# A nanobody against a DUF2147 protein

The surface covered by the starting nanobody was a stretch of strands and loops, rich in acidic side chains and bordered by aromatic ones. It belonged to a DUF2147 domain-containing protein from a Cytophagales bacterium. No affinity was measured here; structures and outcomes alike were predictions.

Target: MKSLLIILGLTLIGQSALAQQTGSIEGKWRDNEKNAVVLIYKQDGKYYGKLVAADDPKKNAHIQQNTIIVLDAFEWEEDDEYCCGTLYQPEEDRRLDGSLELLDNNTLEVTGYWGWFSGSRDWTRIKD

Starting binder: QVQLVESGGGLVQAGGSLRLSCAASGSVFGFKTMGWYRQAPGKQREVVATSTRRGTTTYADSVKGRFTISRDNDKNTVDLQMNNLKPEDTADYYCRATARVSASGRGTYWGQGTQVTVSS

Structure prediction before any mutation:
């Protein structure tokens, strides 16, 4: 039980739950569709994801030569949700508004938006 | 365009049970936290129980052990099983849901309410 302020109230495992961030998205994640590894990190209060590995040597060489940000400036919103950032799809050179949701400690739902449509993919945490 | 429809309220004797149900619908990118609130005459609206999409629940202290919240994410329903009801549980009960309406935006929605009266 590790809430910032209130656990100063008591052992009741507790929770003013609507505003509480329930887990961290920082760390390494596998984009299961692309078979690529993204490192999510927090900088200046926002979340970013950069490619750190891919499934073949040519893609890995490109990653070594370039910093490729695929999650740009996401913000924690409420509970398990993150908003307001941009998804970048390097193979298509396409940018979409995005949202993220931590479905459990090891599963991140990554959603892209285009008009009134959306599409989601799950990323799996890589434990080091 | 978003609609929350509650059902299951009514008159019940103390010690009895009721099950409230709320169905959410509308053109959104998904319903997120859903829950039940109540307002007794002359009192402020208070949270009764909430459930996040992944199933993390909270309860007001006054209802713990008597009330159980549950949801079906496929049907976008949230139910409140209320057991061992007391006259102090008499109130209008409101369903509340948040939903993603855009990449950056959420809406908060309320149902019209359903009355629960617990007679002694």
């Amino acid at each position: 039980m590790k809430s910032l302020l209130i656990i100063l109230g008591l052992t009741l495992i507790g929770q003013s739950a609507l505003a509480q961030q329930t887990g961290s998205i920082e760390g390494k994640w596998r984009d299961n569709e692309k078979n690529a590894v993204v490192l999510i990190y927090k900088q200046d209060g926002k979340y970013y994801g950069k490619l750190v590995a891919a499934d073949d040597p040519k893609k890995n060489a490109h990653i070594q030569q370039n910093t490729i940000i695929v999650l740009d400036a996401f913000e924690w919103e409420e509970d398990d949700e993150y908003c307001c950032g941009t998804l970048y799809q390097p193979e298509e050179d396409r940018r979409l508004d995005g949202s993220l949701e931590l479905l459990d400690n090891n599963t991140l739902e990554v959603t892209g938006y285009w008009g009134w449509f959306s599409g989601s993919r799950d990323w799996t945490r890589i434990k080091d | 365009q978003v609609q929350l429809v509650e059902s299951g309220g009514g008159l019940v004797q103390a010690g009895g049970s009721l099950r409230l149900s709320c169905a959410a619908s509308g053109s959104v990118f998904g319903f997120k936290t859903m829950g039940w609130y109540r307002q007794a005459p002359g009192k402020q609206r208070e949270v009764v129980a909430t459930s996040t999409r992944r199933g993390t629940t909270t309860y007001a202290d006054s209802v713990k052990g008597r009330f159980t919240i549950s949801r079906d994410n496929d049907k976008n329903t949230v139910d409140l099983q209320m057991n061992n009801l007391k006259p102090e549980d008499t109130a209008d009960y409101y369903c509340r849901a948040t939903a993603r309406v855009s990449a950056s935006g959420r809406g908060t929605y309320w149902g019209q309410g359903t009355q629960v009266t617990v007679s002694s």

Numbering runs sequentially along each chain, without an antibody scheme.

## The acidic patch and its aromatic border

Round 1 made F29K, T52R and R100N. The binder's Phe29 had rested on target Tyr113, Trp116, Phe117 and Ser118, and its Thr52 on target Asp79, while its Arg100 formed salt bridges with target Glu77 and Glu81. The changes rendered predicted binding far weaker. No reliable pose emerged, perhaps because aromatic packing and charge pairing were removed together.

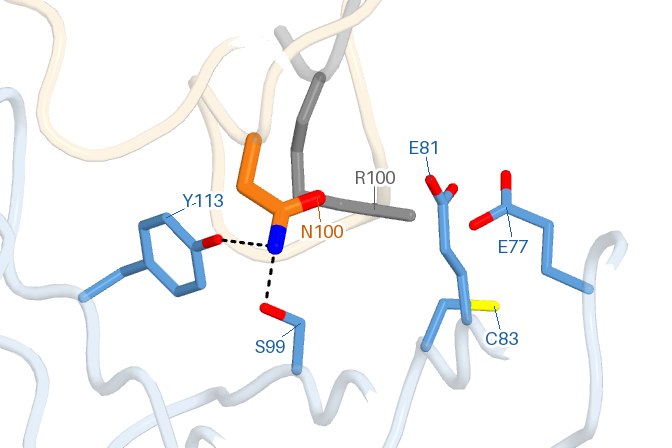
R100N beside target Glu77, Glu81 and Ser99, with the old side chain gray, the new one orange and target residues blue. In every panel, a dashed line is a polar contact in that particular model; the text goes by what most predictions agree on, which may be fewer bonds.

Round 2 evaluated T98E, S102G and G107A, where only Ser102 had even grazed the target, at Tyr113. This variant was predicted to bind far more weakly than the working design. Its placement was uncertain; the acidic surface may have repelled the added glutamate.

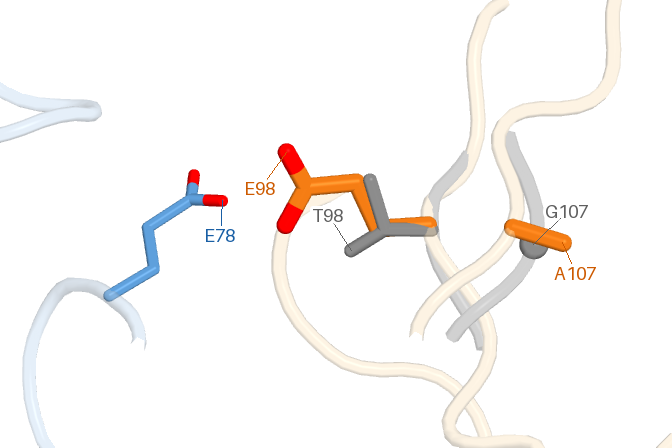
T98E and G107A, laid onto the earlier pose, near target Glu78.

Round 3 brought F29R, A103N and S104V. Binder Phe29 had covered the aromatic border, Ala103 lay against target Asp97 and Tyr113, and Ser104 brushed target Glu77, Cys83 and Cys84. With these changes in place, modelled engagement was far worse, with no dependable pose. Losing the ring or crowding the alanine's site could have been responsible.

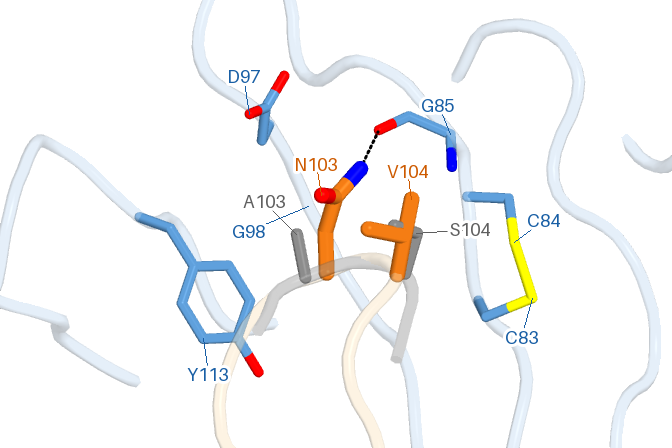
A103N and S104V near target Cys84, Asp97 and Tyr113.

Round 4 tried R53K, R54K and R106Y. Binder Arg53 had paired with target Glu101 and Glu109, Arg54 with target Asp80, and Arg106 with target Glu78. Afterward, expected binding was far looser and the pose unresolved. Tyrosine removed a charge, and lysine may have poorly imitated arginine's broad hydrogen-bonding tip.

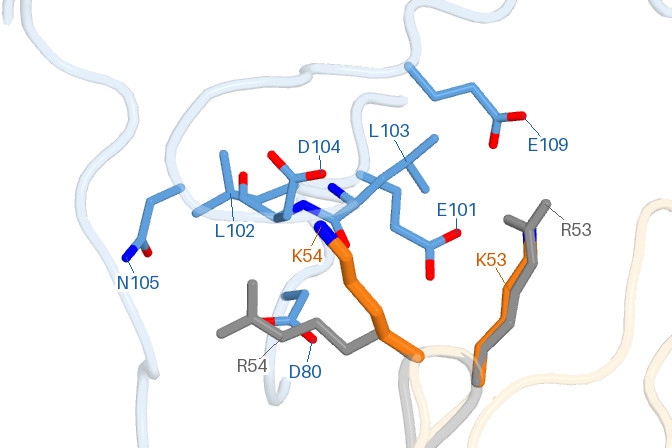
R53K and R54K, laid onto the earlier pose, near target Asp80, Glu101 and Glu109.

Round 5 combined T33D, R53Y and R106S, replacing two of those arginines and a threonine hydrogen-bonded to target Asp79. Once the binder acquired them, the computed complex was far less stable. No clear pose remained, plausibly because the binder had become more negative against an acidic surface.

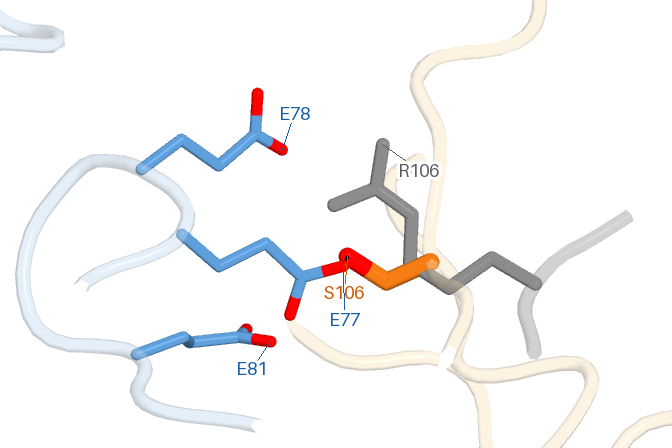
R106S beside target Glu77, Glu78 and Glu81.

## CDR2 and its neighbouring loops

Round 6 introduced K32S, T56L and S104R. Binder Lys32 had touched target Glu81 and paired with target Glu101; Thr56 had no steady partner, and Ser104 only glancing ones. The complex bearing these changes was predicted to be tighter, and this variant became the working design.

The pose shifted. Binder Ser32 hydrogen-bonded to target Glu101, Leu56 lay against target Thr22, Asp104 and Asn105, and Arg104 met target Cys84. Framework Tyr37 reached target Leu18, while binder Phe29 left target Tyr113 and Ser118. The new packing probably outweighed that loss, though no single change could be credited.

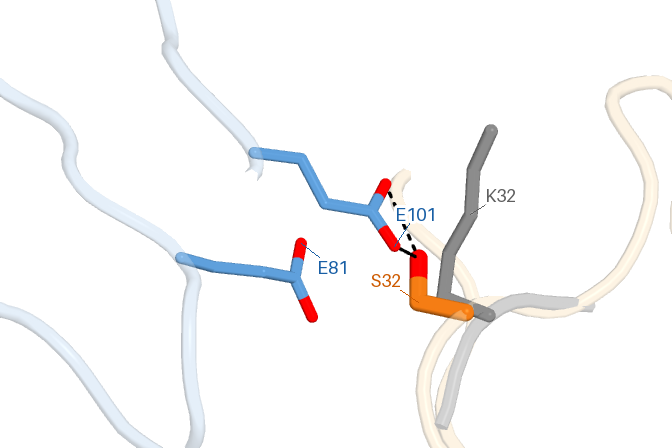
K32S near target Glu81 and Glu101, with the old binder laid onto the new pose.

Round 7 made T52A, S102V and A103Y. Binder Thr52 had been hydrogen-bonding to the backbone of target Leu103, while binder Ala103 and, faintly, Ser102 touched target Tyr113. The changes left the binder far less potent in prediction, without a trustworthy pose. Alanine lacked the bonding hydroxyl, and tyrosine may have been too bulky.

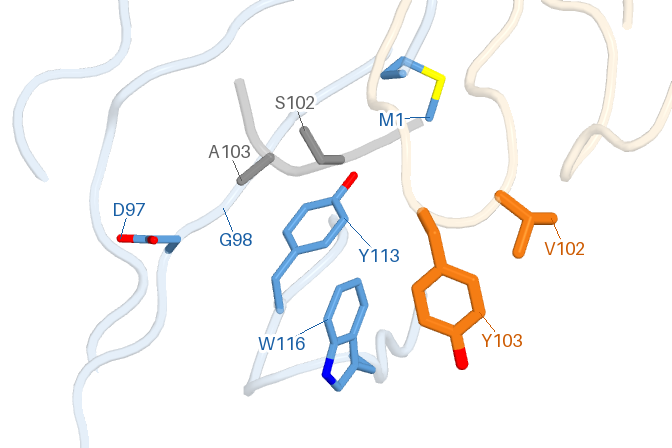
A103Y and S102V, laid onto the earlier pose, near target Asp97 and Tyr113.

Round 8 evaluated R54L, T58Y and V101I. Binder Arg54 had lain along target Leu103 and Asp104 and paired with target Asp122; Thr58 touched target Thr22, and Val101 had no lasting contact. This variant was predicted to bind more strongly and was carried forward.

Binder Leu54 gave up the salt bridge, kept a backbone hydrogen bond with target Leu103 and extended its packing to target Thr107. Tyr58 spanned target Gln20 and Thr22, while binder Ile101 stayed clear. Broader packing by CDR2 seemed the likeliest explanation.

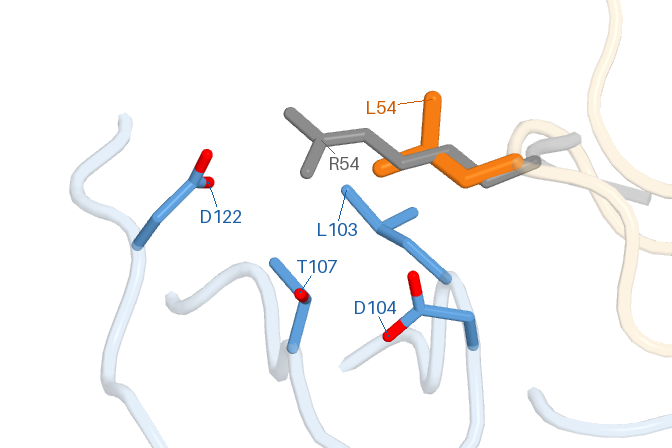
R54L among target Leu103, Asp104, Thr107 and Asp122.

## Around the acidic run

Round 9 tried G55E, Y58R and R106S. Binder Gly55 had skimmed target Leu103, Tyr58 covered target Gln20 and Thr22, and Arg106 bridged to target Glu78, Asp79 and Glu81. With these in place, predicted engagement was far worse. Ser106 hydrogen-bonded to target Glu77 but could form no salt bridges, and Arg58 scarcely reached target Thr22. Both losses probably mattered.

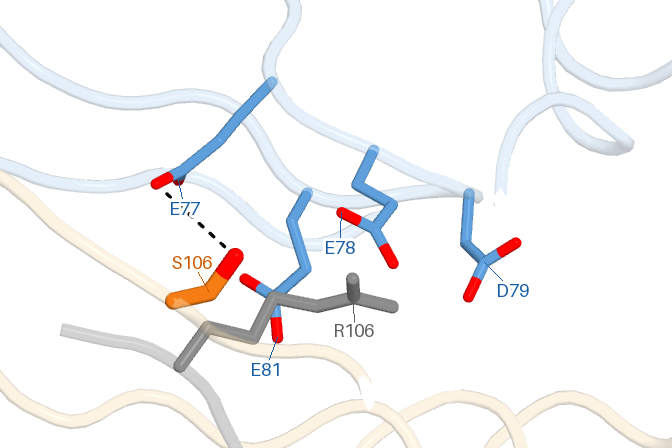
R106S facing target Glu77, Glu78, Asp79 and Glu81.

Round 10 brought F31I, T98G and G105R, where only Thr98 had brushed the target, at Asp79 and Glu81. After these changes, the binder was expected to bind about as before, and they were not kept. Arg105 grazed target Glu77, binder Thr108 bonded to target Glu78, and binder Ser32 switched its hydrogen bond from target Glu101 to Glu81, apparently for no net benefit.

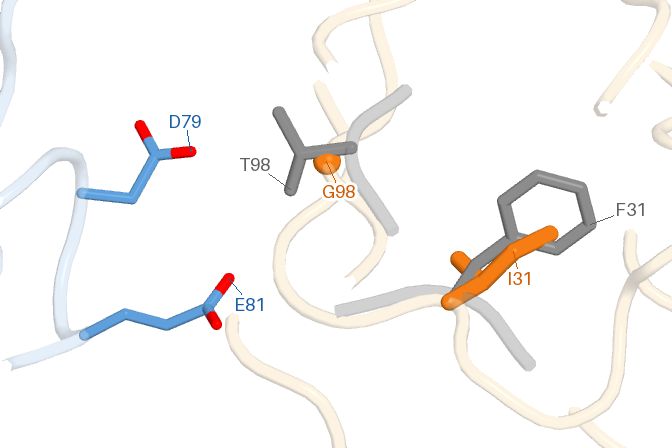
T98G and F31I with target Asp79 and Glu81.

Round 11 combined L54Y, Y58T and S102T. Binder Leu54 had nestled against target Leu103, Asp104 and Thr107, and Tyr58 against target Gln20 and Thr22; Ser102 skimmed target Tyr113. When the binder acquired these, the modelled complex became far less stable. No convincing pose survived, suggesting that CDR2's fit depended on side-chain shape.

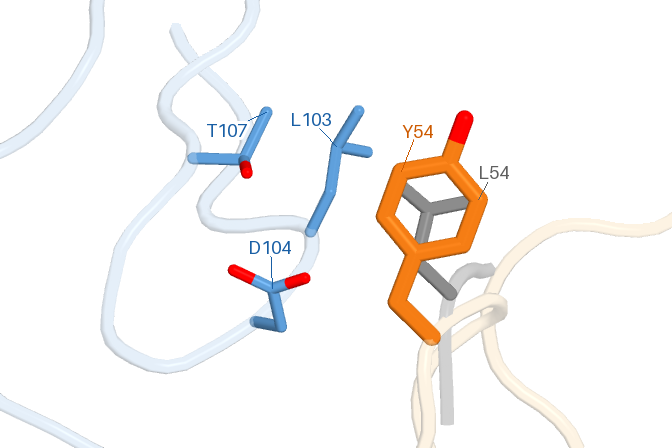
L54Y beside target Leu103, Asp104 and Thr107.

Round 12 made T98G, G105R and G107A. Binder Thr98 had lightly touched target Asp79 and Glu81, and neither glycine had a steady partner. The resulting complex was computed to be tighter, giving a new working design.

Binder Ser32 again switched to target Glu81, and Arg106 gained a backbone hydrogen bond to target Glu77. The new residues themselves hardly met the target. Set beside round 10, this pointed to adding Ala107 or keeping Phe31 in the binder, possibly acting through loop shape.

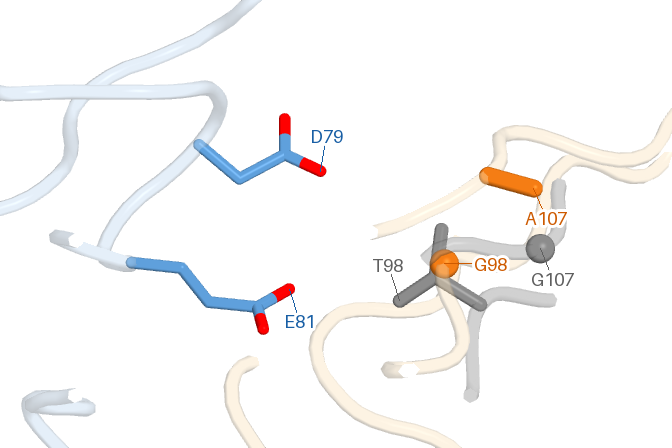
T98G and G107A with target Asp79 and Glu81.

## The contacts of CDR1, CDR2 and CDR3

Round 13 introduced S32A, Y58H and R106E. Binder Ser32 had bonded to target Glu81, Tyr58 leaned on target Gln20, and Arg106 paired with the acidic run. The changes made predicted binding far weaker. His58 kept its packing, but Ala32 lost the hydrogen bond, and Glu106 sat near target Glu77, Asp79 and Glu81, where repulsion was probably costly.

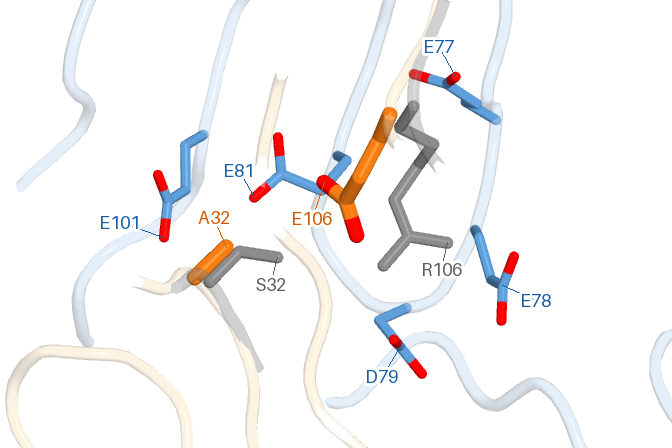
R106E and S32A near target Glu77, Asp79 and Glu81.

Round 14 evaluated S32N, Y58A and S102N, at positions that had met target Gln20 through the tyrosine, target Glu81 through Ser32 and, faintly, target Tyr113 through Ser102. This variant was expected to bind more weakly. Asn32 hydrogen-bonded to target Glu101, but Ala58 lost target Gln20, and framework Arg45 left target Leu18. Reduced packing was a plausible cause.

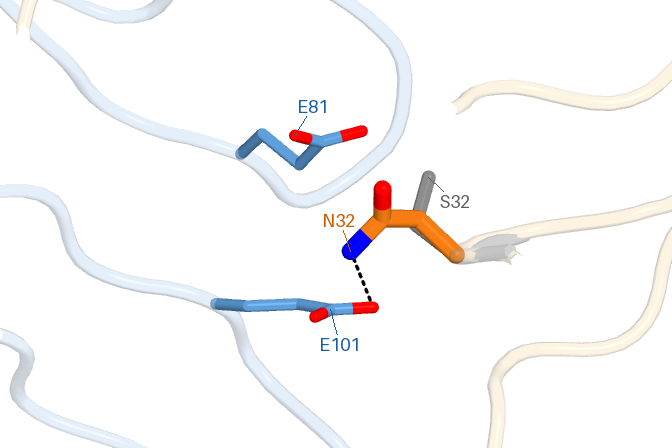
S32N beside target Glu81 and Glu101.

Round 15 tried S32R, L54R and Y58N, replacing the binder's partners for target Glu81, Leu103 and Gln20, respectively. With these in place, computed engagement was far worse. Arg32 paired with target Glu81 and Glu101, and Arg54 with target Asp122, but the pose shifted. Binder Phe29 regained the aromatic border, while the framework left target Leu18 and position 54 lost its backbone bond. The new contacts apparently could not compensate.

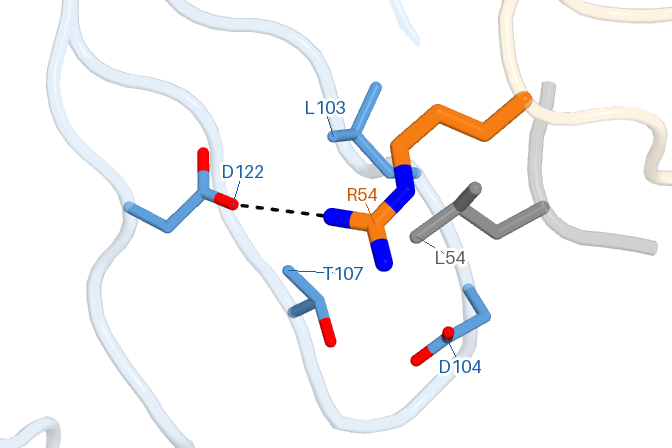
L54R among target Leu103, Asp104, Thr107 and Asp122.

Round 16 brought G55T, S102G and R106K. Binder Gly55 and Ser102 had only grazed the target, whereas Arg106 engaged target Glu77, Glu78, Asp79 and Glu81. After these changes, predicted binding was looser. Lys106 held only target Asp79 and Glu81, and binder Leu56 lost target Asn105. Charge alone may not have replaced arginine's reach.

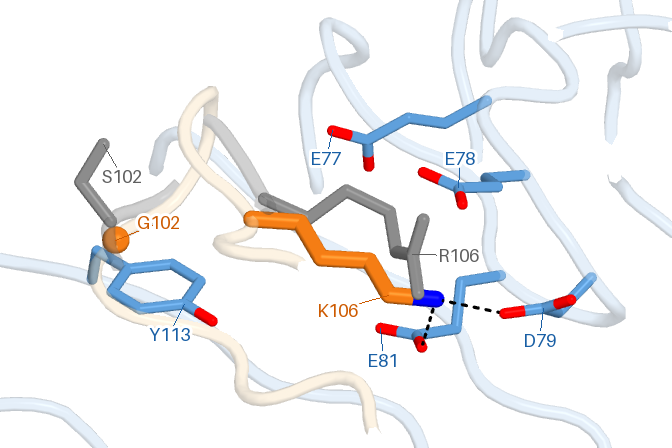
R106K and S102G near target Glu77, Glu78, Asp79, Glu81 and Tyr113.

## The whole interface

The best design came from round 12 and was predicted to bind far better than the start, with a confidently modelled interface. It carried K32S, R54L, T56L, T58Y, T98G, V101I, S104R, G105R and G107A.

Final binder: QVQLVESGGGLVQAGGSLRLSCAASGSVFGFSTMGWYRQAPGKQREVVATSTRLGLTYYADSVKGRFTISRDNDKNTVDLQMNNLKPEDTADYYCRAGARISARRRATYWGQGTQVTVSS

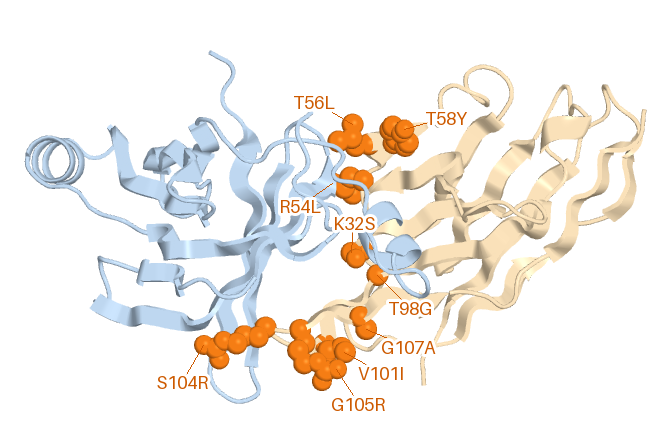
The final complex, with the target pale blue, the binder pale orange and side chains that differ from the start as orange spheres.

Because changes came in groups, preferences at single positions remained inferences. The predictions favored binder arginines facing the target's acids: Arg96, Arg100 and Arg106 at the run from target Glu77 to Glu81, Arg53 at target Glu101 and Glu109, and Arg104 at target Asp97.

They also favored close packing from binder Leu54, Leu56 and Tyr58, hydrogen-bonding hydroxyls at Ser32 and Thr52, and a small side chain at Ala103. Framework Tyr37, Arg45 and Trp110 completed the interface around target Leu18.

They disfavored variants that added acidic residues, replaced binder Arg106, enlarged binder Ala103 or traded CDR2's packing for extra salt bridges.